The starting design is a 79-residue minibinder set against the AraC-type arabinose-binding/dimerisation domain-containing protein of an unclassified Bacteroides.

Target sequence: MIRLKDGFDGERALVLPQLITQFMEKDPLLAALHITDIGYYPKASHHFRERTTPINQFVFIYCIDGAGWYRVNGYTYEVHENQYFILPAGMPHAYGADEGNPWTIYWIHFKGTLASCYAKNAAQPMEILPEKHSRINNRINLFEEIFLRNCFEFIVR

Starting binder: MRVSARVEGDKVIVRVDDEVVEVPLGSEPMRDHATEKYLSMKAYRTPEGIKIILRAKKRRVDYFFLYPDGSVAYLRIYR

Predicted complex (target, then binder):
Amino acid sequence: MIRLKDGFDGERALVLPQLITQFMEKDPLLAALHITDIGYYPKASHHFRERTTPINQFVFIYCIDGAGWYRVNGYTYEVHENQYFILPAGMPHAYGADEGNPWTIYWIHFKGTLASCYAKNAAQPMEILPEKHSRINNRINLFEEIFLRNCFEFIVR
Amino acid sequence: MRVSARVEGDKVIVRVDDEVVEVPLGSEPMRDHATEKYLSMKAYRTPEGIKIILRAKKRRVDYFFLYPDGSVAYLRIYR
């Protein structure tokens, strides 16, 4: 069975430097919630990730096309287009793409003194309503803006 | 994802999770020796820090930027 953590055609992943995250952690507002990593996995065939040893970050995954699944606390949930979920820091979990219809996702790792408030309400798949596709492009643009603003050092220089 | 980099003599040691790569450090961008895994490896100083660029098979490019305080920015692209 083929299982891939990453390496998908068109993939991008960005890890913010500690200088920036340390600055955020000293700010009263940003210390409550801040991003550490962001990625984009298009049509992630055979995508599979398991963390039996938990990580110190919350995991946000937004599915913009195709399907996948995640498992936490012994329960497995199906994920479809225009749904997102959040996995709590410190908890074992697994997730992956549907075999026949592999997902396209944006993902974010984040931390913060109030980050658990977000995981509390989104442990199950959350659908963004009211229309199937009318707002997906706006949300995609927001994620792409994050990439653009944080890739300047690598692209220009 | 766990990323680090440090200068060690005339080279930079970069790490992404379990993968560790040694990259010769120059004063200017220059083509480094190709290895079995990497088609190109460059590391050079800039006024703001050290820039590292690794090109691998499958159109993978890794960008690292090592700041003076030891912090590392990392960008990975598969084209």

The binder's seventh strand pairs backbone to backbone with the target's Gly10 to Val15 stretch, while its sixth lays aromatic side chains against the target's Pro17, Leu19 and Phe154. Near the binder's N-terminus, Met1 and Val3 cover the target's Val15. All structures and binding outcomes here are computed, and none has been measured. Each mutant is compared with the working design, the best so far, and all edits are to the binder.

Is p.Arg76Phe expected to increase affinity for the target?

Result: No, a large decrease is expected. Arg76, on the seventh strand, forms salt bridges with the target's Asp6 and Glu11 and pairs its backbone with Ala13. With phenylalanine, the binder has no reliable placement. A bulky, rigid ring may fit poorly beside these acidic residues.

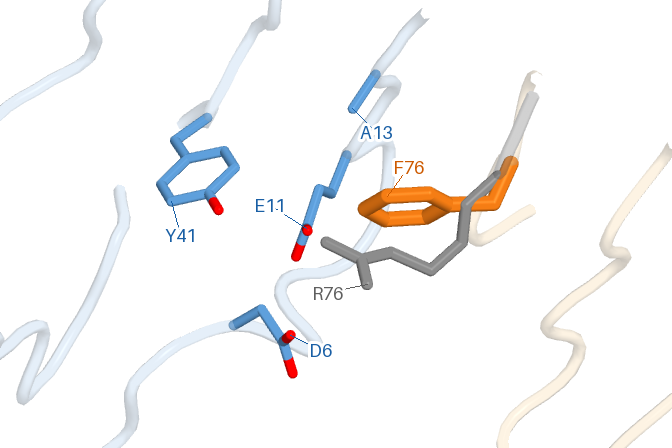
The p.Arg76Phe site, with the old side chain gray, the new one orange and target residues Asp6, Glu11, Ala13 and Tyr41 blue. Each close-up shows one of several predicted models, with close polar atoms joined by dashes; the discussion ignores those that don't recur across predictions.

True or false: p.Pro29Ile + p.His33Tyr and the working design are predicted to bind about equally?

Result: False; the mutant is predicted to bind worse. Neither loop position holds the target before or after. Elsewhere, the binder's Tyr67 leaves the target's Leu19, and Arg76 stops resting against its Asp6. Losing proline's rigidity could act indirectly, but the two edits cannot be separated here.

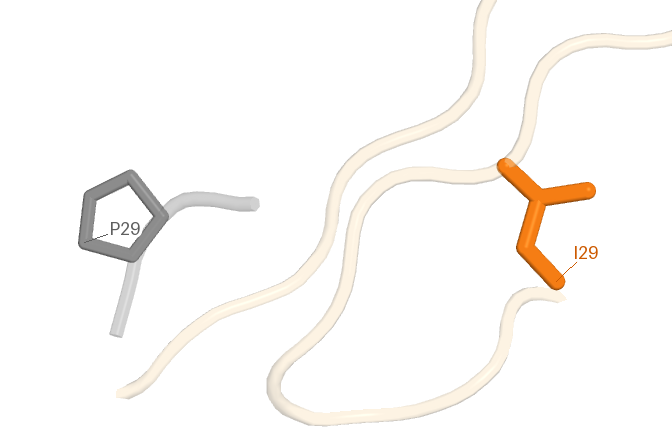
The p.Pro29Ile site, with the old binder laid onto the new pose and no target residue near enough to draw.

Can p.Met1Leu out-bind the working design?

Result: No, its predicted binding falls short. Leucine still covers the target's Val15, but this terminal residue loses its backbone hydrogen bond to the target's Asp37, and the binder's Tyr67 loses Leu19. A branched side chain may position the terminus less well than flexible methionine.

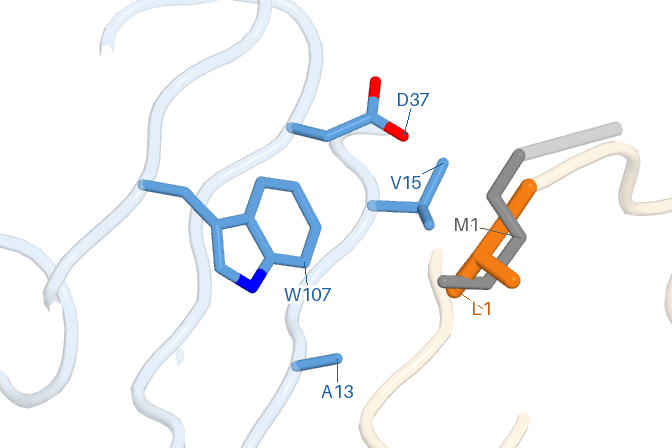
The p.Met1Leu site with target Ala13, Val15, Asp37 and Trp107.

Could p.Ala34Leu + p.Ala73Gly weaken the interaction?

Result: Unlikely; the model expects it to strengthen, and this mutant becomes the working design. Loop position 34 stays off the interface. On the seventh strand, Ala73 rests on the target's Pro17 and Phe154, whereas glycine only grazes that area. The binder's Lys51 gains a hydrogen bond to the Phe154 backbone. Removing a methyl group may let the strand settle, though neither edit is tested alone.

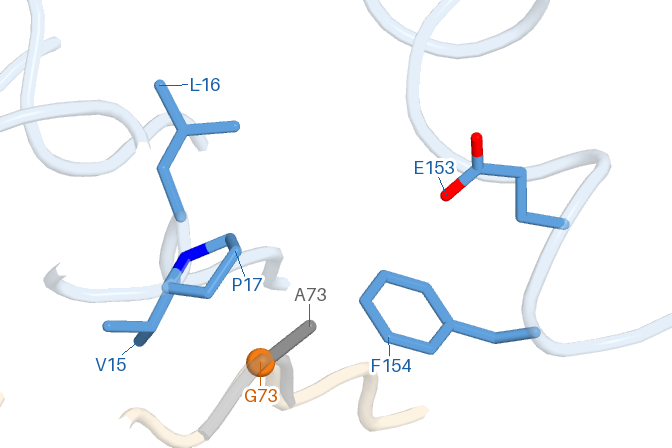
The p.Ala73Gly site with target Val15, Leu16, Pro17, Glu153 and Phe154.

How does p.Met1Ser + p.Ser71Thr look for binding?

Result: Very poor; predicted binding deteriorates sharply. Met1 had covered the target's Ala13 and Val15, while Ser71, on the seventh strand, nestled against Pro17, Gln18 and Leu19 and hydrogen-bonded to the Leu19 backbone. The mutant finds no dependable fit. Lost hydrophobic cover at position 1, extra bulk at 71, or both could be responsible.

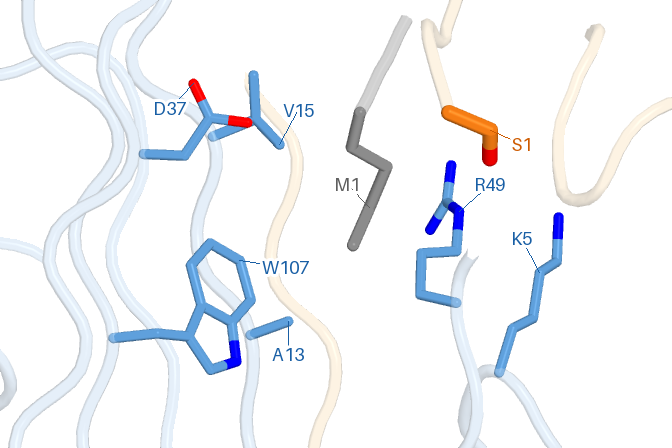
The p.Met1Ser site, laid onto the earlier design's pose, with target residues including Ala13, Val15 and Asp37.

Is p.Arg76Val expected to raise affinity?

Result: Yes, an increase is expected, and the edit is carried forward. Arginine's salt bridges to the target's Asp6 and Glu11 disappear, but valine lies against Glu11 and Ala13 and keeps the backbone pairing. The binder's Lys58 and Arg60 now form salt bridges with the target's Asp9 and Glu11, respectively. Compact, strand-favoring valine plausibly fits where phenylalanine cannot, while other basic residues take over the charge pairing.

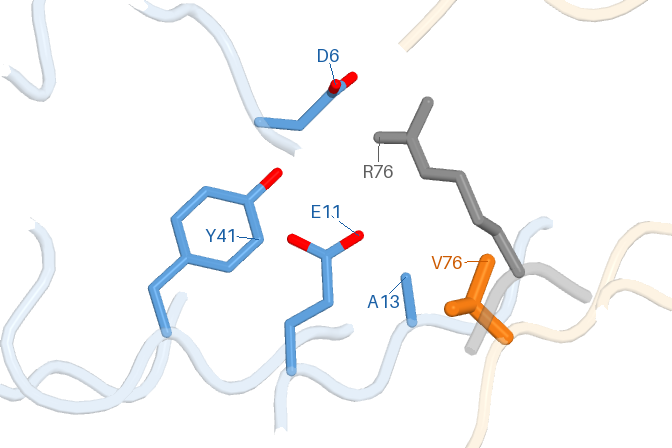
The p.Arg76Val site with target Asp6, Glu11, Ala13 and Tyr41.

True or false: p.Phe65Val leaves predicted binding about the same?

Result: False; the mutant is modelled to bind far worse. In the current working design, Phe65 on the sixth strand has no lasting target contact, whereas valine does touch the target's Phe154. The contacts therefore do not explain the loss. The ring may help support the binder's own sheet.

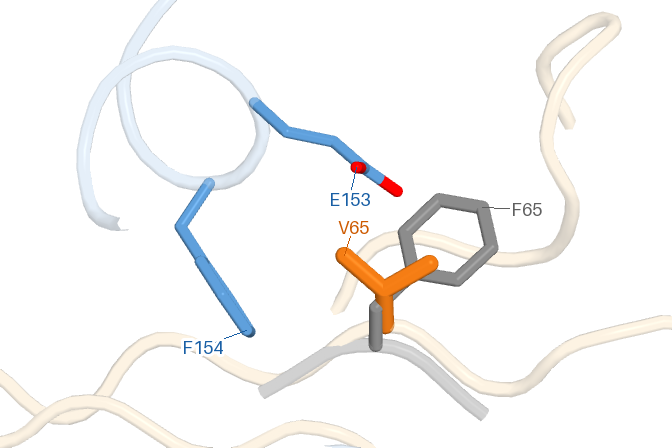
The p.Phe65Val site with target Glu153 and Phe154.

Can p.Tyr63Lys bind more tightly than the working design?

Result: No, it is predicted to fall far short. Tyr63, also on the sixth strand, leans on the target's Ile155, and with lysine the complex cannot be placed with confidence. A flexible, charged chain is probably a poor substitute for a broad ring on this hydrophobic patch.

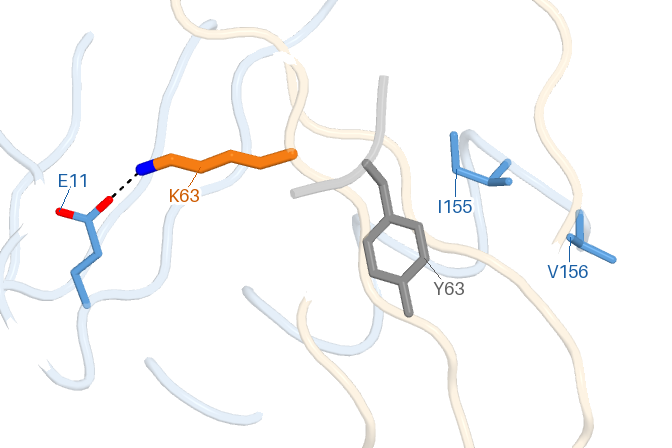
The p.Tyr63Lys site with target Glu11, Ile155 and Val156.

Could p.Tyr63Val weaken the interaction?

Result: Yes, a large weakening is predicted. Valine still reaches the target's Ile155, but the binder loses hydrogen bonds from Met1 to Asp37 and from Lys51 to the Arg157 backbone, along with Asp69's contact with Leu19. Taken with the lysine mutant, this suggests that the position needs the ring's size and shape as well as hydrophobicity.

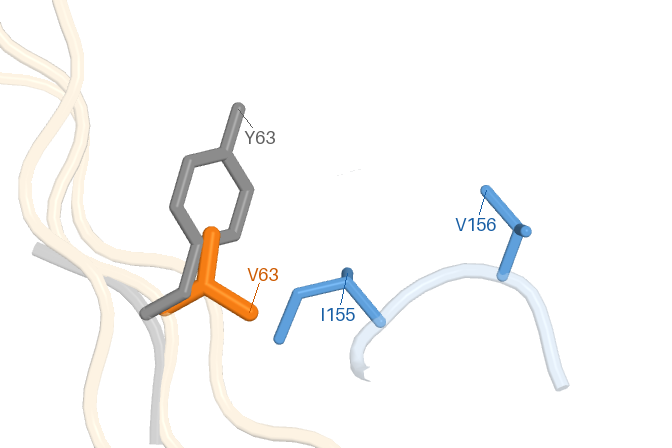
The p.Tyr63Val site with target Ile155 and Val156.

What is the binding outlook for p.Ser71Glu?

Result: Very poor, with a steep computed decline. Serine fits against the target's Pro17 to Leu19 and hydrogen-bonds to the backbone there; glutamate leaves no convincing bound arrangement. It is probably too long for the spot, and its carboxylate would be costly to bury.

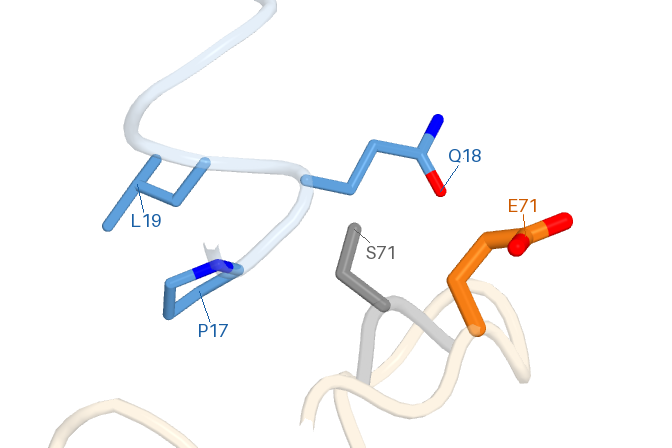
The p.Ser71Glu site with target Pro17, Gln18 and Leu19.

Should p.Met1Leu + p.Ser71Asn be expected to increase affinity?

Result: No, a large decrease is expected. Met1's hold on the target's Val15 and Asp37 and Ser71's bond to Leu19 give way to an uncertain placement. Leucine alone caused a milder setback in an earlier design, so asparagine may add to the damage. Every replacement tried for Ser71 is larger than serine, which hints at limited room.

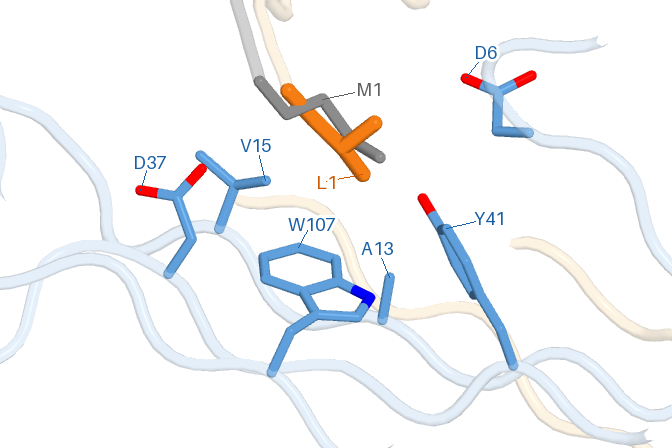
The p.Met1Leu site with target residues including Ala13, Val15 and Asp37.

True or false: p.His33Tyr + p.Arg79His should bind about as well as the working design?

Result: False; it is predicted to bind better and becomes the working design. Neither loop position 33 nor the C-terminal position 79 has a persistent target contact before or after, so the contacts offer no explanation. Tyr33 also appears in the less favorable mutant with Ile29, and neither pairing reveals its individual effect.

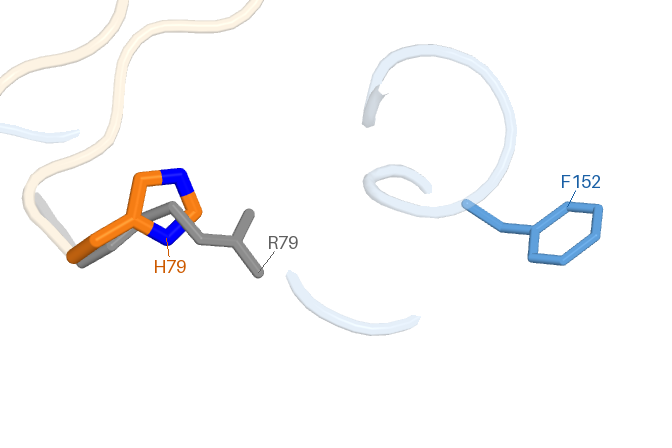
The p.Arg79His site with target Phe152.

Can p.Lys51Glu outdo the working design in binding?

Result: No, the prediction puts it far behind. Lys51, on the fifth strand, now only brushes the target's Glu153, Ile155 and Val156, yet reversing its charge leaves no trustworthy complex. Repulsion from the target's Glu153 is one plausible cause.

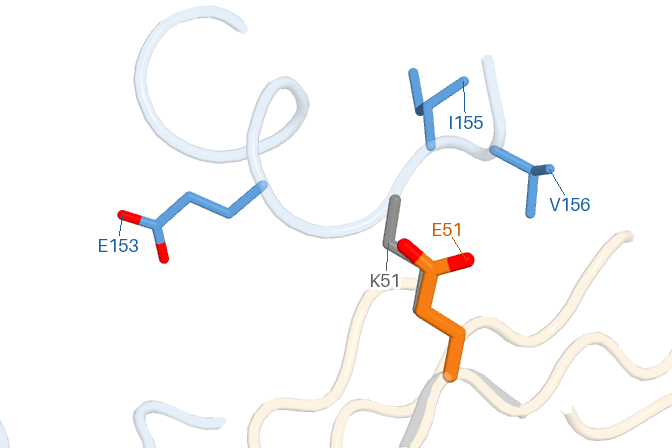
The p.Lys51Glu site, laid onto the earlier design's pose, with target Glu153, Ile155 and Val156.

Might p.Tyr63Val + p.Tyr74His weaken the interaction?

Result: Yes, the model expects it to weaken greatly. Tyr63 had covered the target's Phe154 and Ile155, while Tyr74, on the seventh strand, lay on Val15 and paired with its backbone. The mutant's position on the target is unresolved. Valine at 63 was already very unfavorable alone, so little can be concluded about the smaller, more polar histidine.

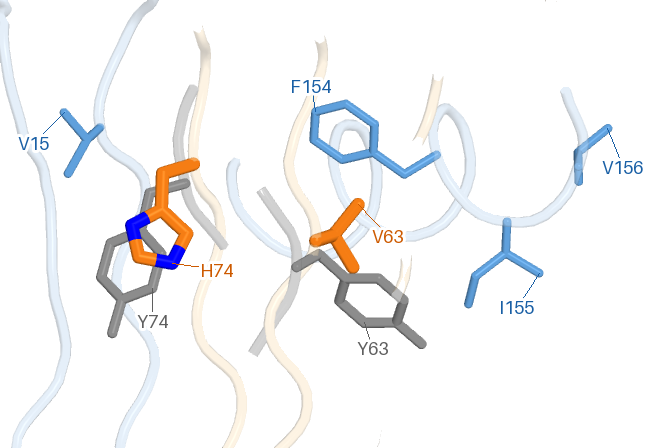
The p.Tyr63Val and p.Tyr74His sites with target Val15, Phe154, Ile155 and Val156.

How does p.Phe65Met + p.Tyr78Met look for binding?

Result: Very poor; modelled binding drops a long way. Phe65 by now touches the target's Phe154, and Tyr78, at the end of the seventh strand, lies along its Asp9 to Glu11 loop. With both rings replaced, no credible docking emerges. Flexible methionines may lack the flat surfaces these sites need, although the blame cannot be divided.

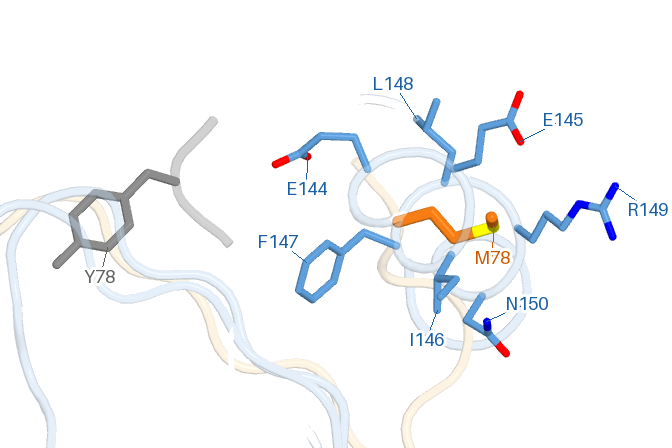
The p.Tyr78Met site, laid onto the earlier design's pose, with target residues Glu144 through Asn150.

Is higher affinity expected from p.Val3Thr?

Result: No, much lower affinity is expected. Val3, on the first strand, touches the target's Val15, and threonine lets go of it. The binder's Met1 also loses Val15 and Asp37, and its Asp17 loses a salt bridge to the target's Arg49. Since valine and threonine are similar in shape, the likely problem is a hydroxyl group in a hydrophobic cluster.

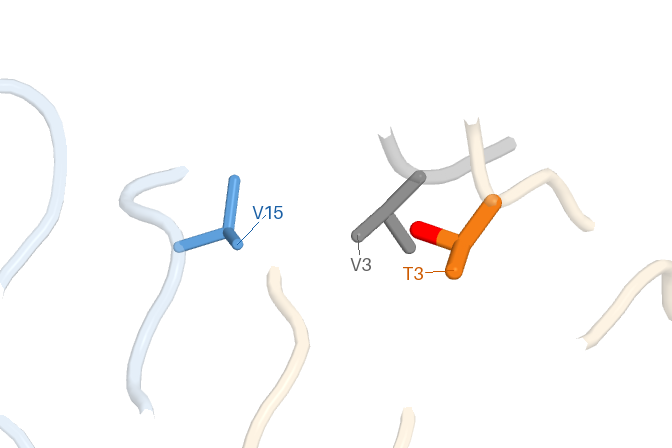
The p.Val3Thr site with target Val15.

True or false: p.Asp17Glu + p.Gly73Phe ties with the working design in predicted binding?

Result: False; its predicted binding is far weaker. The binder's loop residue Asp17 had paired with the target's Arg49 while lying near the like-charged Asp6, and Gly73 had skimmed the target's Val15, Pro17 and Phe154. The mutant has no well-defined binding mode. A ring crowding glycine's narrow space seems likelier to matter than a slightly longer acid, but neither edit is isolated.

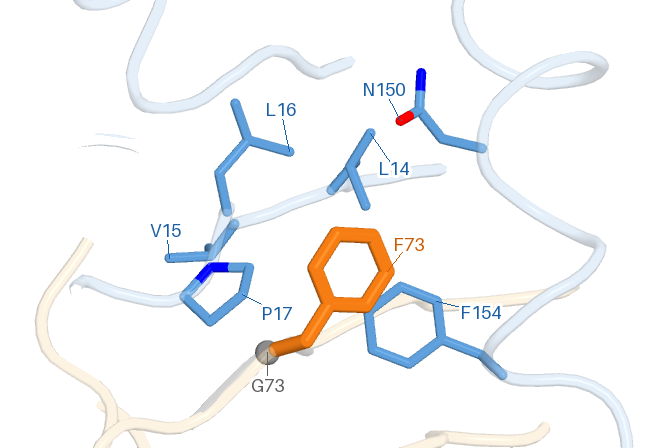
The p.Gly73Phe site, laid onto the earlier design's pose, with target residues including Val15, Pro17 and Phe154.

Can p.Tyr44Met + p.Tyr74Leu out-bind the working design?

Result: No, it is computed to fall far short. Position 44, on the fourth strand, stays clear of the target, and Leu74 keeps tyrosine's packing and backbone pairing with the target's Val15. The binder's Lys51 and Tyr78 gain hydrogen bonds, but Met1 loses its bond to the target's Asp37 and Val3 leaves Val15. Either edit might disturb the binder's packing and shift its N-terminus.

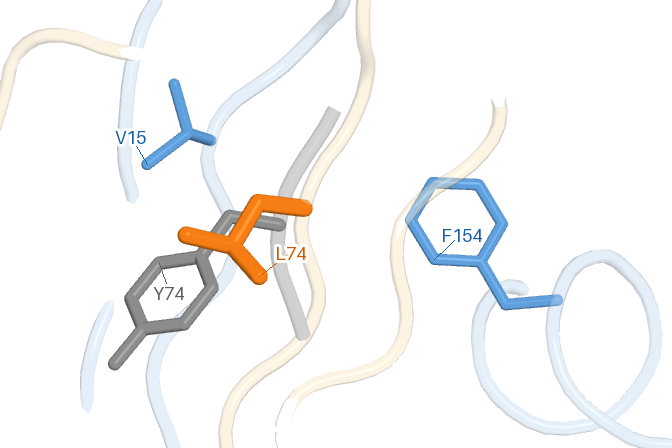
The p.Tyr74Leu site with target Val15 and Phe154.

The best design overall carries p.His33Tyr + p.Ala34Leu + p.Ala73Gly + p.Arg76Val + p.Arg79His. It is predicted to bind far better than the starting design, with a confidently modelled interface.

Final binder: MRVSARVEGDKVIVRVDDEVVEVPLGSEPMRDYLTEKYLSMKAYRTPEGIKIILRAKKRRVDYFFLYPDGSVGYLVIYH

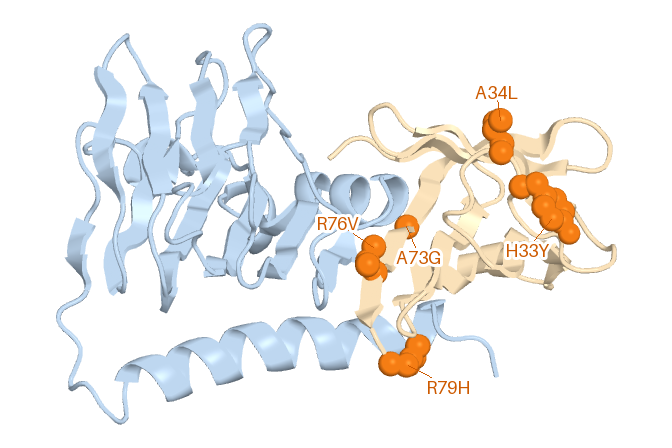
The whole final complex, with the target pale blue, the binder pale orange and side chains that differ from the start as orange spheres.

For this target, the predictions favor a binder strand that pairs with the target's Ala13 and Val15 through positions 76 and 74, with Leu75 against the target's Leu14, Cys151 and Phe154. Valine is preferred to arginine at 76, with the binder's Lys58 and Arg60 meeting the target's Asp9 and Glu11. Where the strand passes the target's Pro17 to Leu19, small residues appear to suit best: serine at 71 and, less certainly, glycine at 73.

The predictions also favor aromatic Tyr63 and Phe65 by the target's Phe154 and Ile155, and hydrophobic Met1 and Val3 over its Val15, with the terminal backbone bonded to Asp37. The binder's Tyr74 and Tyr78 are worth retaining, though they are only changed alongside other edits. The changes to avoid are phenylalanine at 76, added bulk at 71 or 73, loss of the rings at 63 or 65, a polar group at 3 and a negative charge at 51.